# Nanobody substitutions against cytidine deaminase

The target was cytidine deaminase from Bacteroidota.

Target sequence: MAKKITQQVEAELFDISELSTVEKSLVDHAISAVENAYAPYSNFHVGAAVLLNNGEVVKGSNQENAAYPSGLCAERVAIFSAGANYPSEQVKMIAIAAKPKDARDFVMASSCGNCRQAMMEYESKQDEPIQLLFVRPNNEILKTTVGDLLPFGFDSKSLKGA

Starting nanobody, numbered sequentially along the chain: QVQLVETGGGLVQPGGSLRLSCTASGFTIGDSNMYWVRQAPGKGLEWLSGIESLFGFPWYARSVKGRFTISRDNAKNTLYLQMNSLQPDDTAVYFCVKPSGMILFGGIRSYWGQGTQVTVSS

Predicted complex (target, then binder):
Amino acid sequence: MAKKITQQVEAELFDISELSTVEKSLVDHAISAVENAYAPYSNFHVGAAVLLNNGEVVKGSNQENAAYPSGLCAERVAIFSAGANYPSEQVKMIAIAAKPKDARDFVMASSCGNCRQAMMEYESKQDEPIQLLFVRPNNEILKTTVGDLLPFGFDSKSLKGA
Amino acid sequence: QVQLVETGGGLVQPGGSLRLSCTASGFTIGDSNMYWVRQAPGKGLEWLSGIESLFGFPWYARSVKGRFTISRDNAKNTLYLQMNSLQPDDTAVYFCVKPSGMILFGGIRSYWGQGTQVTVSS
Repeated sequence: MAKKITQQVEAELFDISELSTVEKSLVDHAISAVENAYAPYSNFHVGAAVLLNNGEVVKGSNQENAAYPSGLCAERVAIFSAGANYPSEQVKMIAIAAKPKDARDFVMASSCGNCRQAMMEYESKQDEPIQLLFVRPNNEILKTTVGDLLPFGFDSKSLKGA
Repeated sequence: QVQLVETGGGLVQPGGSLRLSCTASGFTIGDSNMYWVRQAPGKGLEWLSGIESLFGFPWYARSVKGRFTISRDNAKNTLYLQMNSLQPDDTAVYFCVKPSGMILFGGIRSYWGQGTQVTVSS
């Protein structure tokens, strides 16, 4: 008889006023990074900000390509740059903001599978989880972890039992 | 191959209700972020509501919060927008939208339905 393996995932919804000063600052960095997106094909602008444990913030925005496999999501722009420029530092937190070109406000969208897997590599090579902050409309933030975003994800560790 | 087909629009009096449907094919609707967007005559696009792929947690623009409800039925591969307390300013073409892949990844484009007209007038 097959044995079931389960994994609980958690996310919390906050008003932005409930965030710490550090969290608010990181969200503001992600929001500002949206302005630098190059997304002529999707018109979907995304900004990301990576906070390292040394206090450095590394930003990214999506960079699309007519040969779409050559493009890169905001999260991967930011986290690969963080890894390349600060290879000994751990990633503490990542904030993500998405705004369609013609929208009046931000929309919520969770990261794609490639971005989740890229972030998972960094979480799996350090001891502490990476906190994620997703900007939502109406001054709301969804907070979770990279591990919660990709349950049963591929990494060097075995699957966790429930 | 990806297709989105909106239905349920029509003419309604102020204060009335409509339910829009968006039937998806070529992908599983529960695996994608999904959005409702409208365009009033001579106006830009207004992103009204969304439901994200992982947790299915909905959000609403302030203009419709409390009046509109987004939902999905994964078994029917269909997204819904229940619209209550409709006013003339809600008159628009309503679209459902699937982002290409996800928010981003260098994908080519988002997929849009052809839209369904909602007209609110006495």

All structures and binding changes here were computed predictions, not measurements.

## M102L and F105W

Given M to L at position 102 and F to W at position 105, the binder was predicted to bind far worse. In its CDR3, M102 had made no stable contact, while F105 had grazed target Y68, G71, C73 and C112. The mutant could not be placed reliably. Tryptophan may have been too bulky, but neither substitution was isolated.

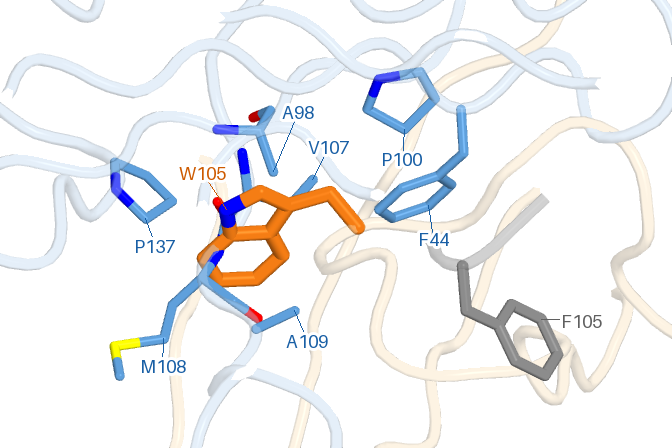
F to W at position 105 overlaid on the earlier pose, with the old side chain gray, the new one orange and target residues, including F44 and V107, blue. These views use one predicted model apiece and draw its polar contacts as dashes; the description keeps to bonds found in a majority of the models.

## I103G, I108P and R109H

I to G at position 103, I to P at position 108 and R to H at position 109 seemed to hurt predicted binding badly. These CDR3 residues had respectively rested against target V46 and A109, leaned on Y68, and brushed Y41 and S42. No convincing complex remained, perhaps because glycine and proline changed the loop's shape as well as its hydrophobic surface.

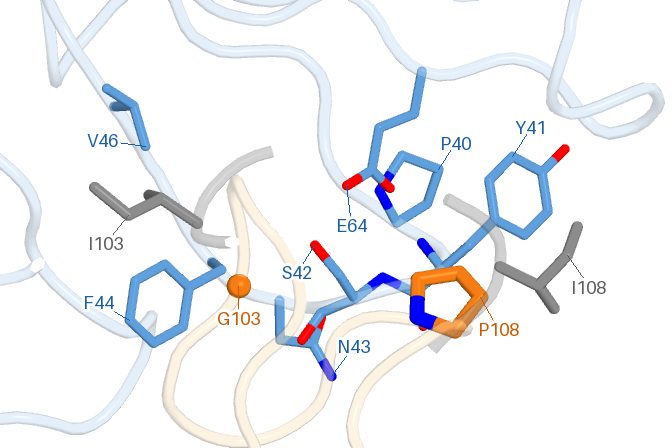
Binder G103 and P108 replacing isoleucines, overlaid on the earlier pose near target Y41, F44 and V46.

## N33Y, W59L and G106K

The mutant with N to Y at position 33, W to L at position 59 and G to K at position 106 was dropped: modelled binding was far worse. W59 in CDR2 had covered target V107, M108 and P137, whereas binder N33 and G106 had made only glancing contacts. Losing the ring or crowding the other sites could explain why no dependable pose emerged.

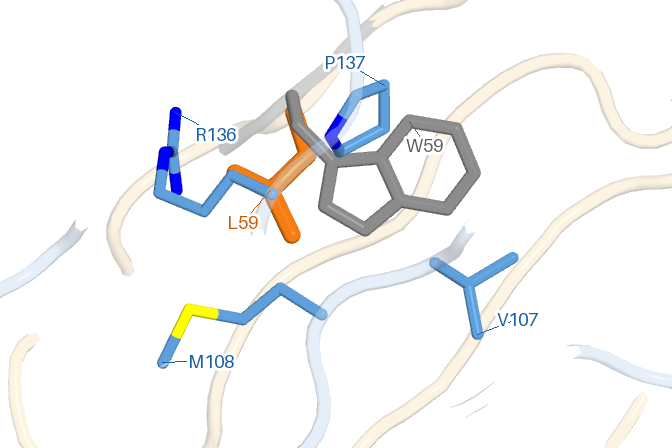
W to L at position 59, overlaid on the earlier pose near target V107, M108 and P137.

## N33I

With only N to I at position 33, the binder was expected to bind far worse. N33 in CDR1 had lightly touched target A109 and S110. Isoleucine left the placement uncertain, suggesting that a branched, nonpolar side chain suited this spot poorly.

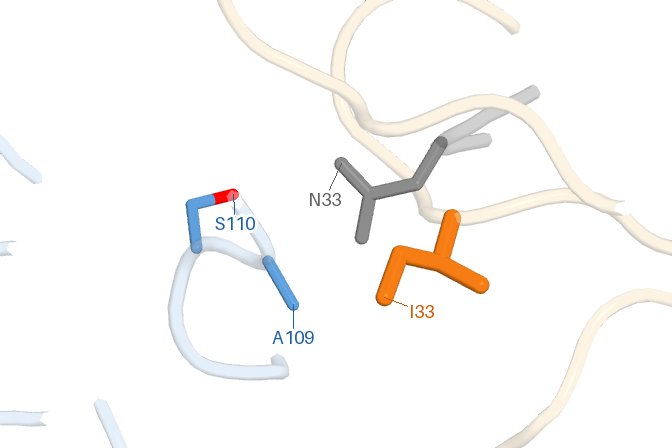
N to I at position 33 beside target A109 and S110.

## S53Q and L54Y

S to Q at position 53 with L to Y at position 54 appeared to weaken predicted binding greatly. In CDR2, S53 had hydrogen-bonded to target S110, and L54 had nestled against target L149. The mutant had no trustworthy pose, possibly because the larger side chains did not fit.

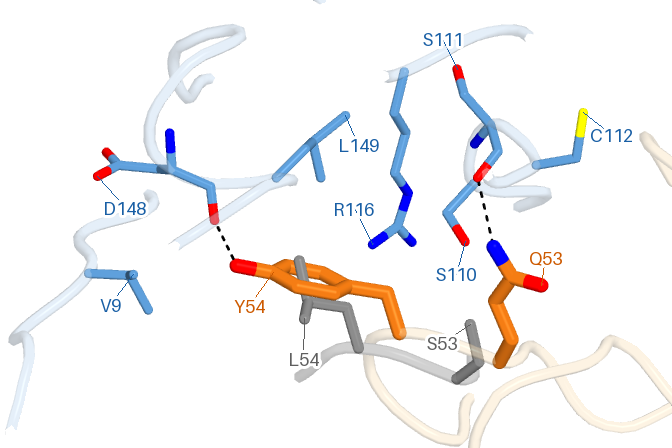
Binder Q53 and Y54 replacing serine and leucine near target S110, R116 and L149.

## W59S, M102P and I103G

The mutant with W to S at position 59, M to P at position 102 and I to G at position 103 was discarded, its computed binding far worse. It removed the side chains that had met target V107, M108 and P137 (binder W59) and V46 and A109 (binder I103). Shedding so much hydrophobic surface plausibly explained its uncertain placement.

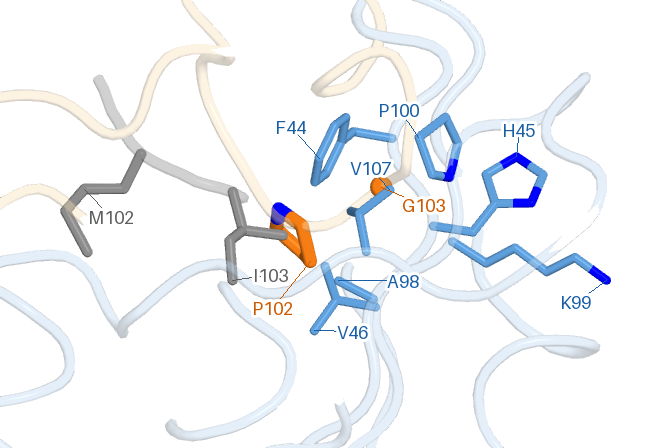
Binder P102 and G103 replacing methionine and isoleucine, overlaid on the earlier pose near target F44 and V46.

## I103G

Given I to G at position 103 alone, the binder was predicted to bind far worse. Glycine had no side chain to offer target V46 and A109, and no reliable pose was found. The starting design, still the incumbent, apparently depended on this isoleucine for packing or loop shape.

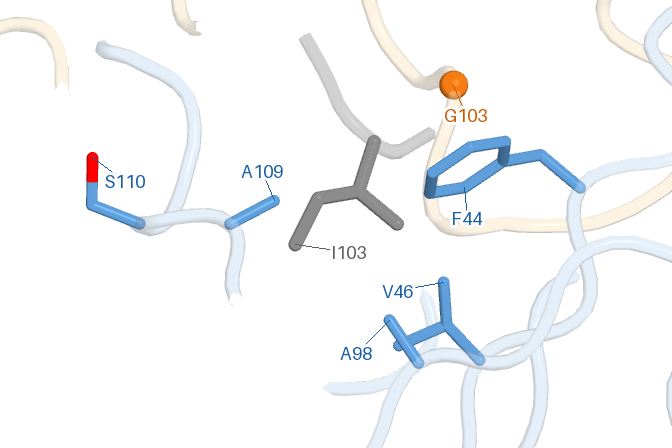
I to G at position 103, overlaid on the earlier pose near target V46 and A109.

## N33K, G106W and I108M

N to K at position 33, G to W at position 106 and I to M at position 108 seemed to damage modelled binding severely. Binder N33 had lain near target A109 and S110, and the other two by target Y68. Crowding was possible, but no credible complex was available to show it.

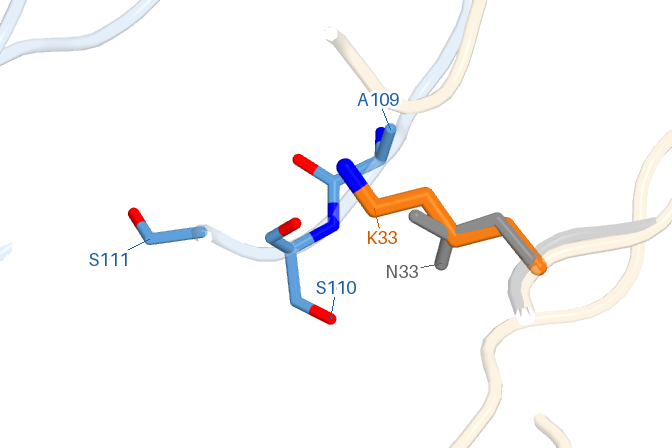
N to K at position 33, overlaid on the earlier pose near target A109, S110 and S111.

## F57N

The mutant with F to N at position 57 was dropped, with far worse predicted binding. F57 in CDR2 had lain against target L13 and R136. Small, polar asparagine probably could not cover the leucine or the arginine's aliphatic stem, and the pose became uncertain.

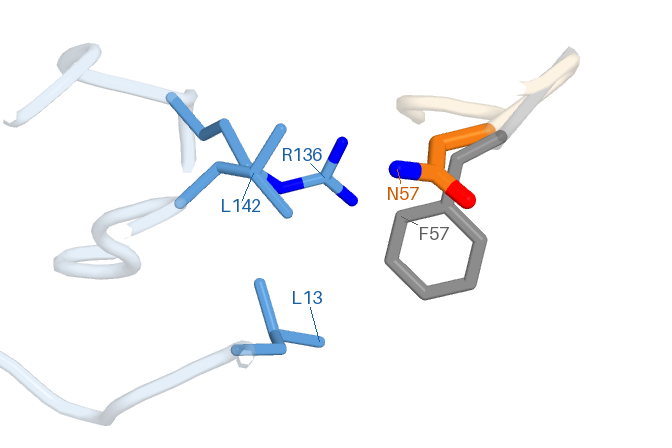
F to N at position 57, overlaid on the earlier pose near target L13, R136 and L142.

## E52D and P99I

Given E to D at position 52 and P to I at position 99, the binder was expected to bind better, and it became the incumbent. D52 in CDR2 kept the contact with target M108. In CDR3, I99 reached target F44, whereas proline had lacked a steady partner.

The pose shifted: the backbone of binder I103 hydrogen-bonded to target N114, binder R109 met target Y68, and framework W47 left target V107. Replacing proline may have freed the loop while adding hydrophobic contact, although neither substitution was tested alone.

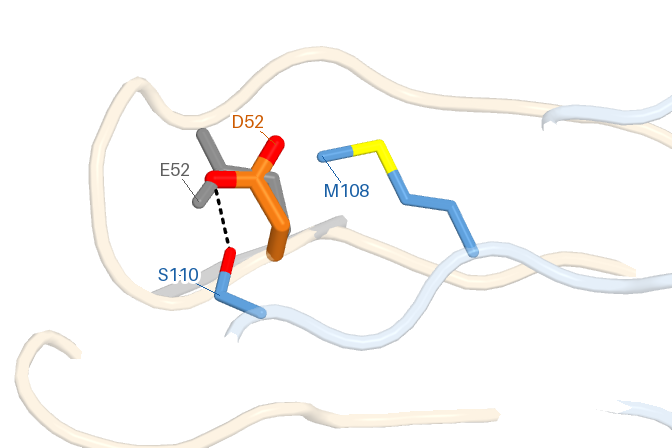
E to D at position 52 beside target M108 and S110.

## Y35V, F57K and L104S

Y to V at position 35, F to K at position 57 and L to S at position 104 seemed to hurt predicted binding. V35 in CDR1 lost tyrosine's hydrogen bond to the target M108 backbone. Binder K57 traded target L142 for a salt bridge with E140. S104 in CDR3 hydrogen-bonded to target R76 and N114, where leucine had only skimmed N114.

The pose moved, also breaking hydrogen bonds from binder N33 and S53. The new polar contacts apparently did not repay these losses.

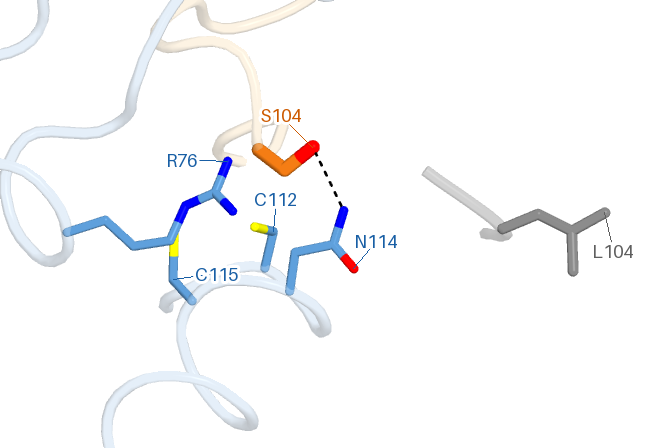
L to S at position 104 near target R76 and N114, with the old binder overlaid on the new pose.

## S53Q and L54M

The mutant with S to Q at position 53 and L to M at position 54 was set aside: computed binding was worse. Binder M54 still met target L149, but Q53 merely grazed target R116, to which serine had hydrogen-bonded. The bond from binder I103 to target N114 also disappeared. Glutamine may have been too long to reproduce serine's geometry.

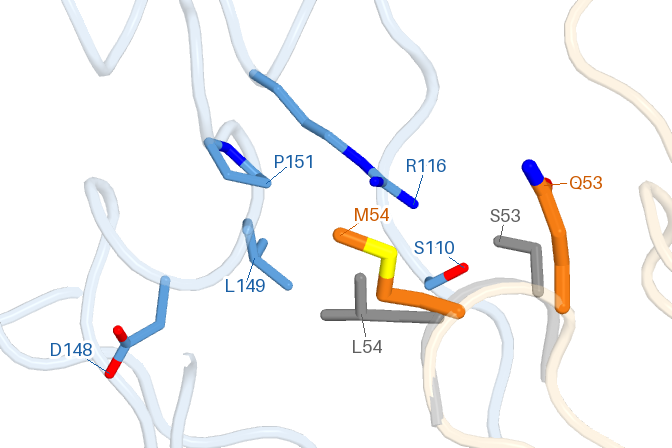
Binder Q53 and M54 replacing serine and leucine near target R116 and L149.

## F105Y

With F to Y at position 105, the binder was predicted to bind about the same, so the incumbent stayed. Either ring rested on target P69. Binder Y105 added a backbone hydrogen bond to target R76, and binder W47 regained target V107. Losing the contacts of binder D52 with target M108 and binder I103 with target N114 may have offset those gains.

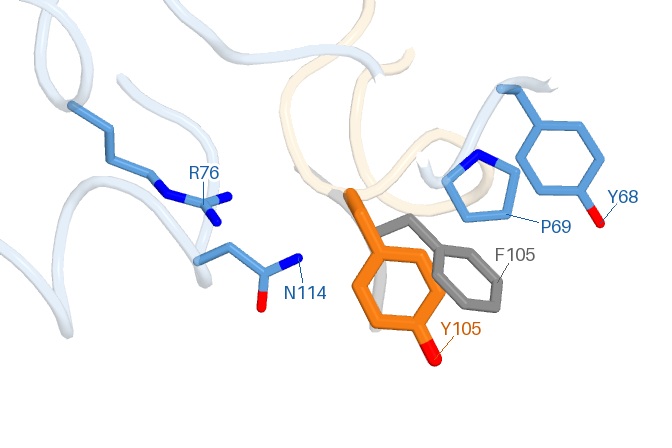
F to Y at position 105 beside target P69 and R76.

## W59I, F105W and I108T

W to I at position 59, F to W at position 105 and I to T at position 108 appeared to cut modelled binding sharply. The original residues had respectively covered target V107, M108 and P137; P69; and F44 and N62. Disturbing these patches together left no dependable pose and no single culprit.

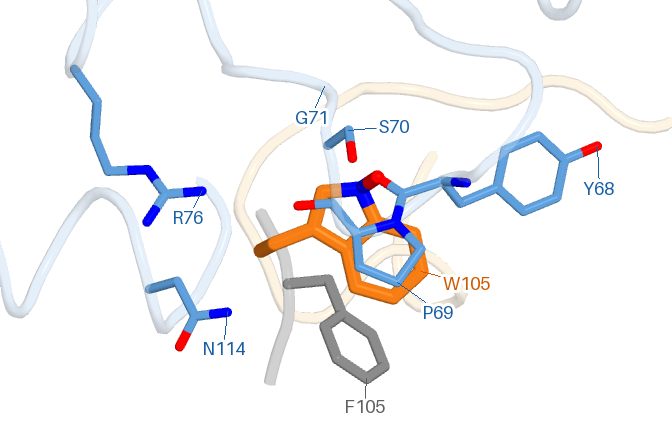
F to W at position 105 near target Y68, P69 and R76.

## I103G on the D52/I99 incumbent

The mutant with I to G at position 103 was kept as the incumbent, with better predicted binding. Isoleucine's contact was now a backbone hydrogen bond to target N114, which glycine preserved. Binder W47 regained target V107, binder L54 gained target S110 and R116, and binder F55 lost target V9.

The same substitution had been very damaging in the starting design. The intervening shift in pose had probably made the side chain dispensable by taking it away from target V46 and A109.

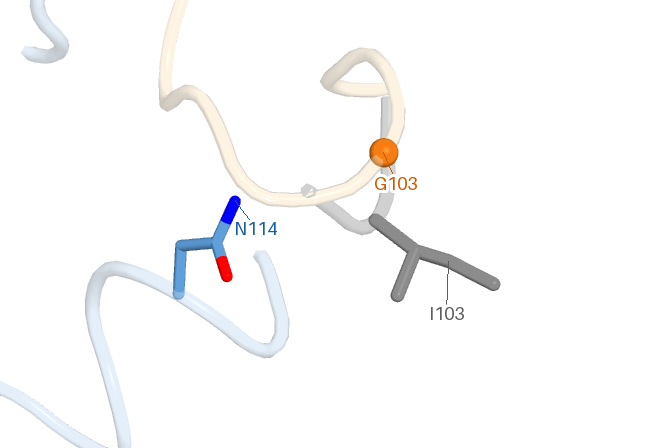
I to G at position 103 beside target N114.

## N33D, F57L and P58K

Given N to D at position 33, F to L at position 57 and P to K at position 58, the binder was expected to bind better, and it became the incumbent. Binder D33 kept asparagine's hydrogen bonds to target S110, while its packing moved from A109 to S110. Binder L57 still covered target L13, R136 and L142, and K58 preserved the backbone bond to R136.

Nearby, binder L54 gained packing with target S110 and F134 but lost its hydrogen bond to S110, and both it and binder S53 left target R116. These exchanges did not clearly explain the improvement.

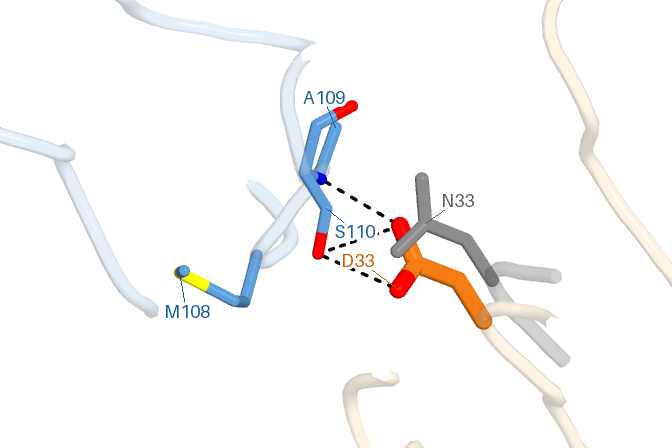
N to D at position 33 beside target A109 and S110.

## S53H and W59M

S to H at position 53 with W to M at position 59 seemed to hurt predicted binding greatly. Binder H53 lost serine's hydrogen bond to target S110. Binder M59 kept target V107 and P137 and added M108, yet binder Y35 and W47 both lost target F44, and W47 also lost A103. The damage appeared to spread to neighbouring aromatic contacts.

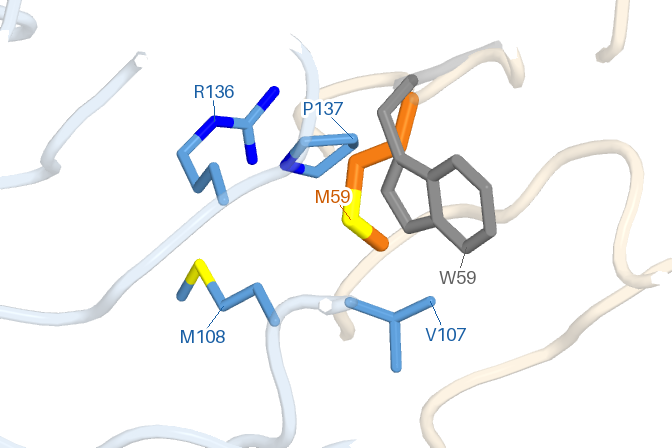
W to M at position 59 beside target V107, M108 and P137.

## L57N

The mutant with L to N at position 57 was dropped: modelled binding was far worse. Leucine had contacted target L13, R136 and L142, while asparagine gave no reliable placement. Their similar sizes pointed to polarity as the likely cause.

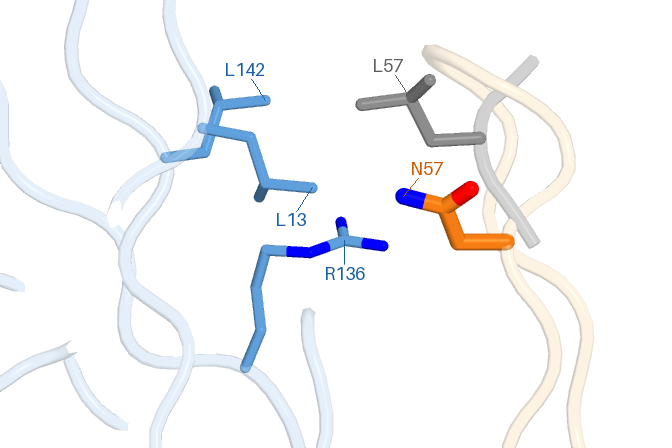
L to N at position 57 near target L13, R136 and L142.

## The resulting design

The best design carried D33, D52, L57, K58, I99 and G103. It was predicted to bind far better than the start, with moderate confidence in its interface.

Final sequence: QVQLVETGGGLVQPGGSLRLSCTASGFTIGDSDMYWVRQAPGKGLEWLSGIDSLFGLKWYARSVKGRFTISRDNAKNTLYLQMNSLQPDDTAVYFCVKISGMGLFGGIRSYWGQGTQVTVSS

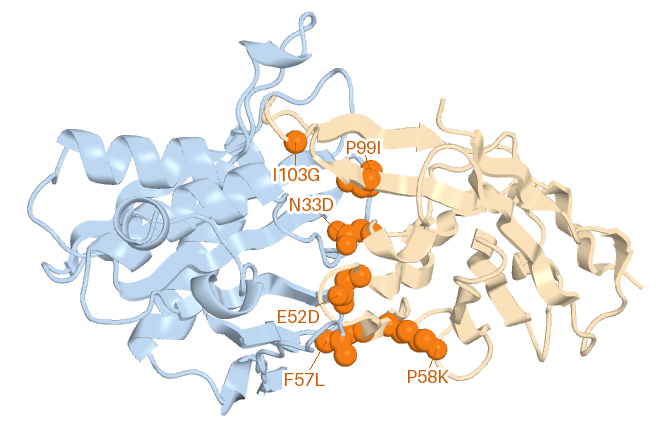
The final complex, with the target pale blue, the binder pale orange and side chains that differ from the start as orange spheres.

## What the target wanted from a binder

The predictions favored aromatic binder residues Y35, W47 and W59 across the target's F44, V107 and P137 patch, with aliphatic I99 and I108 also meeting F44. Binder position 57 needed a hydrophobic side chain, leucine or phenylalanine, against target L13, R136 and L142, while binder L54 covered target F134 and L149. Target S110 was best served by small polar partners: aspartate or asparagine at 33 and serine at 53.

In CDR3, either phenylalanine or tyrosine at 105 suited target P69, and glycine at 103 was favored only once that position bound target N114 through its backbone. The predictions argued most directly against asparagine at 57 and isoleucine at 33. Larger residues at 53, replacements for W59 and tryptophan at 105 also looked worth avoiding, although they were tried only alongside other substitutions.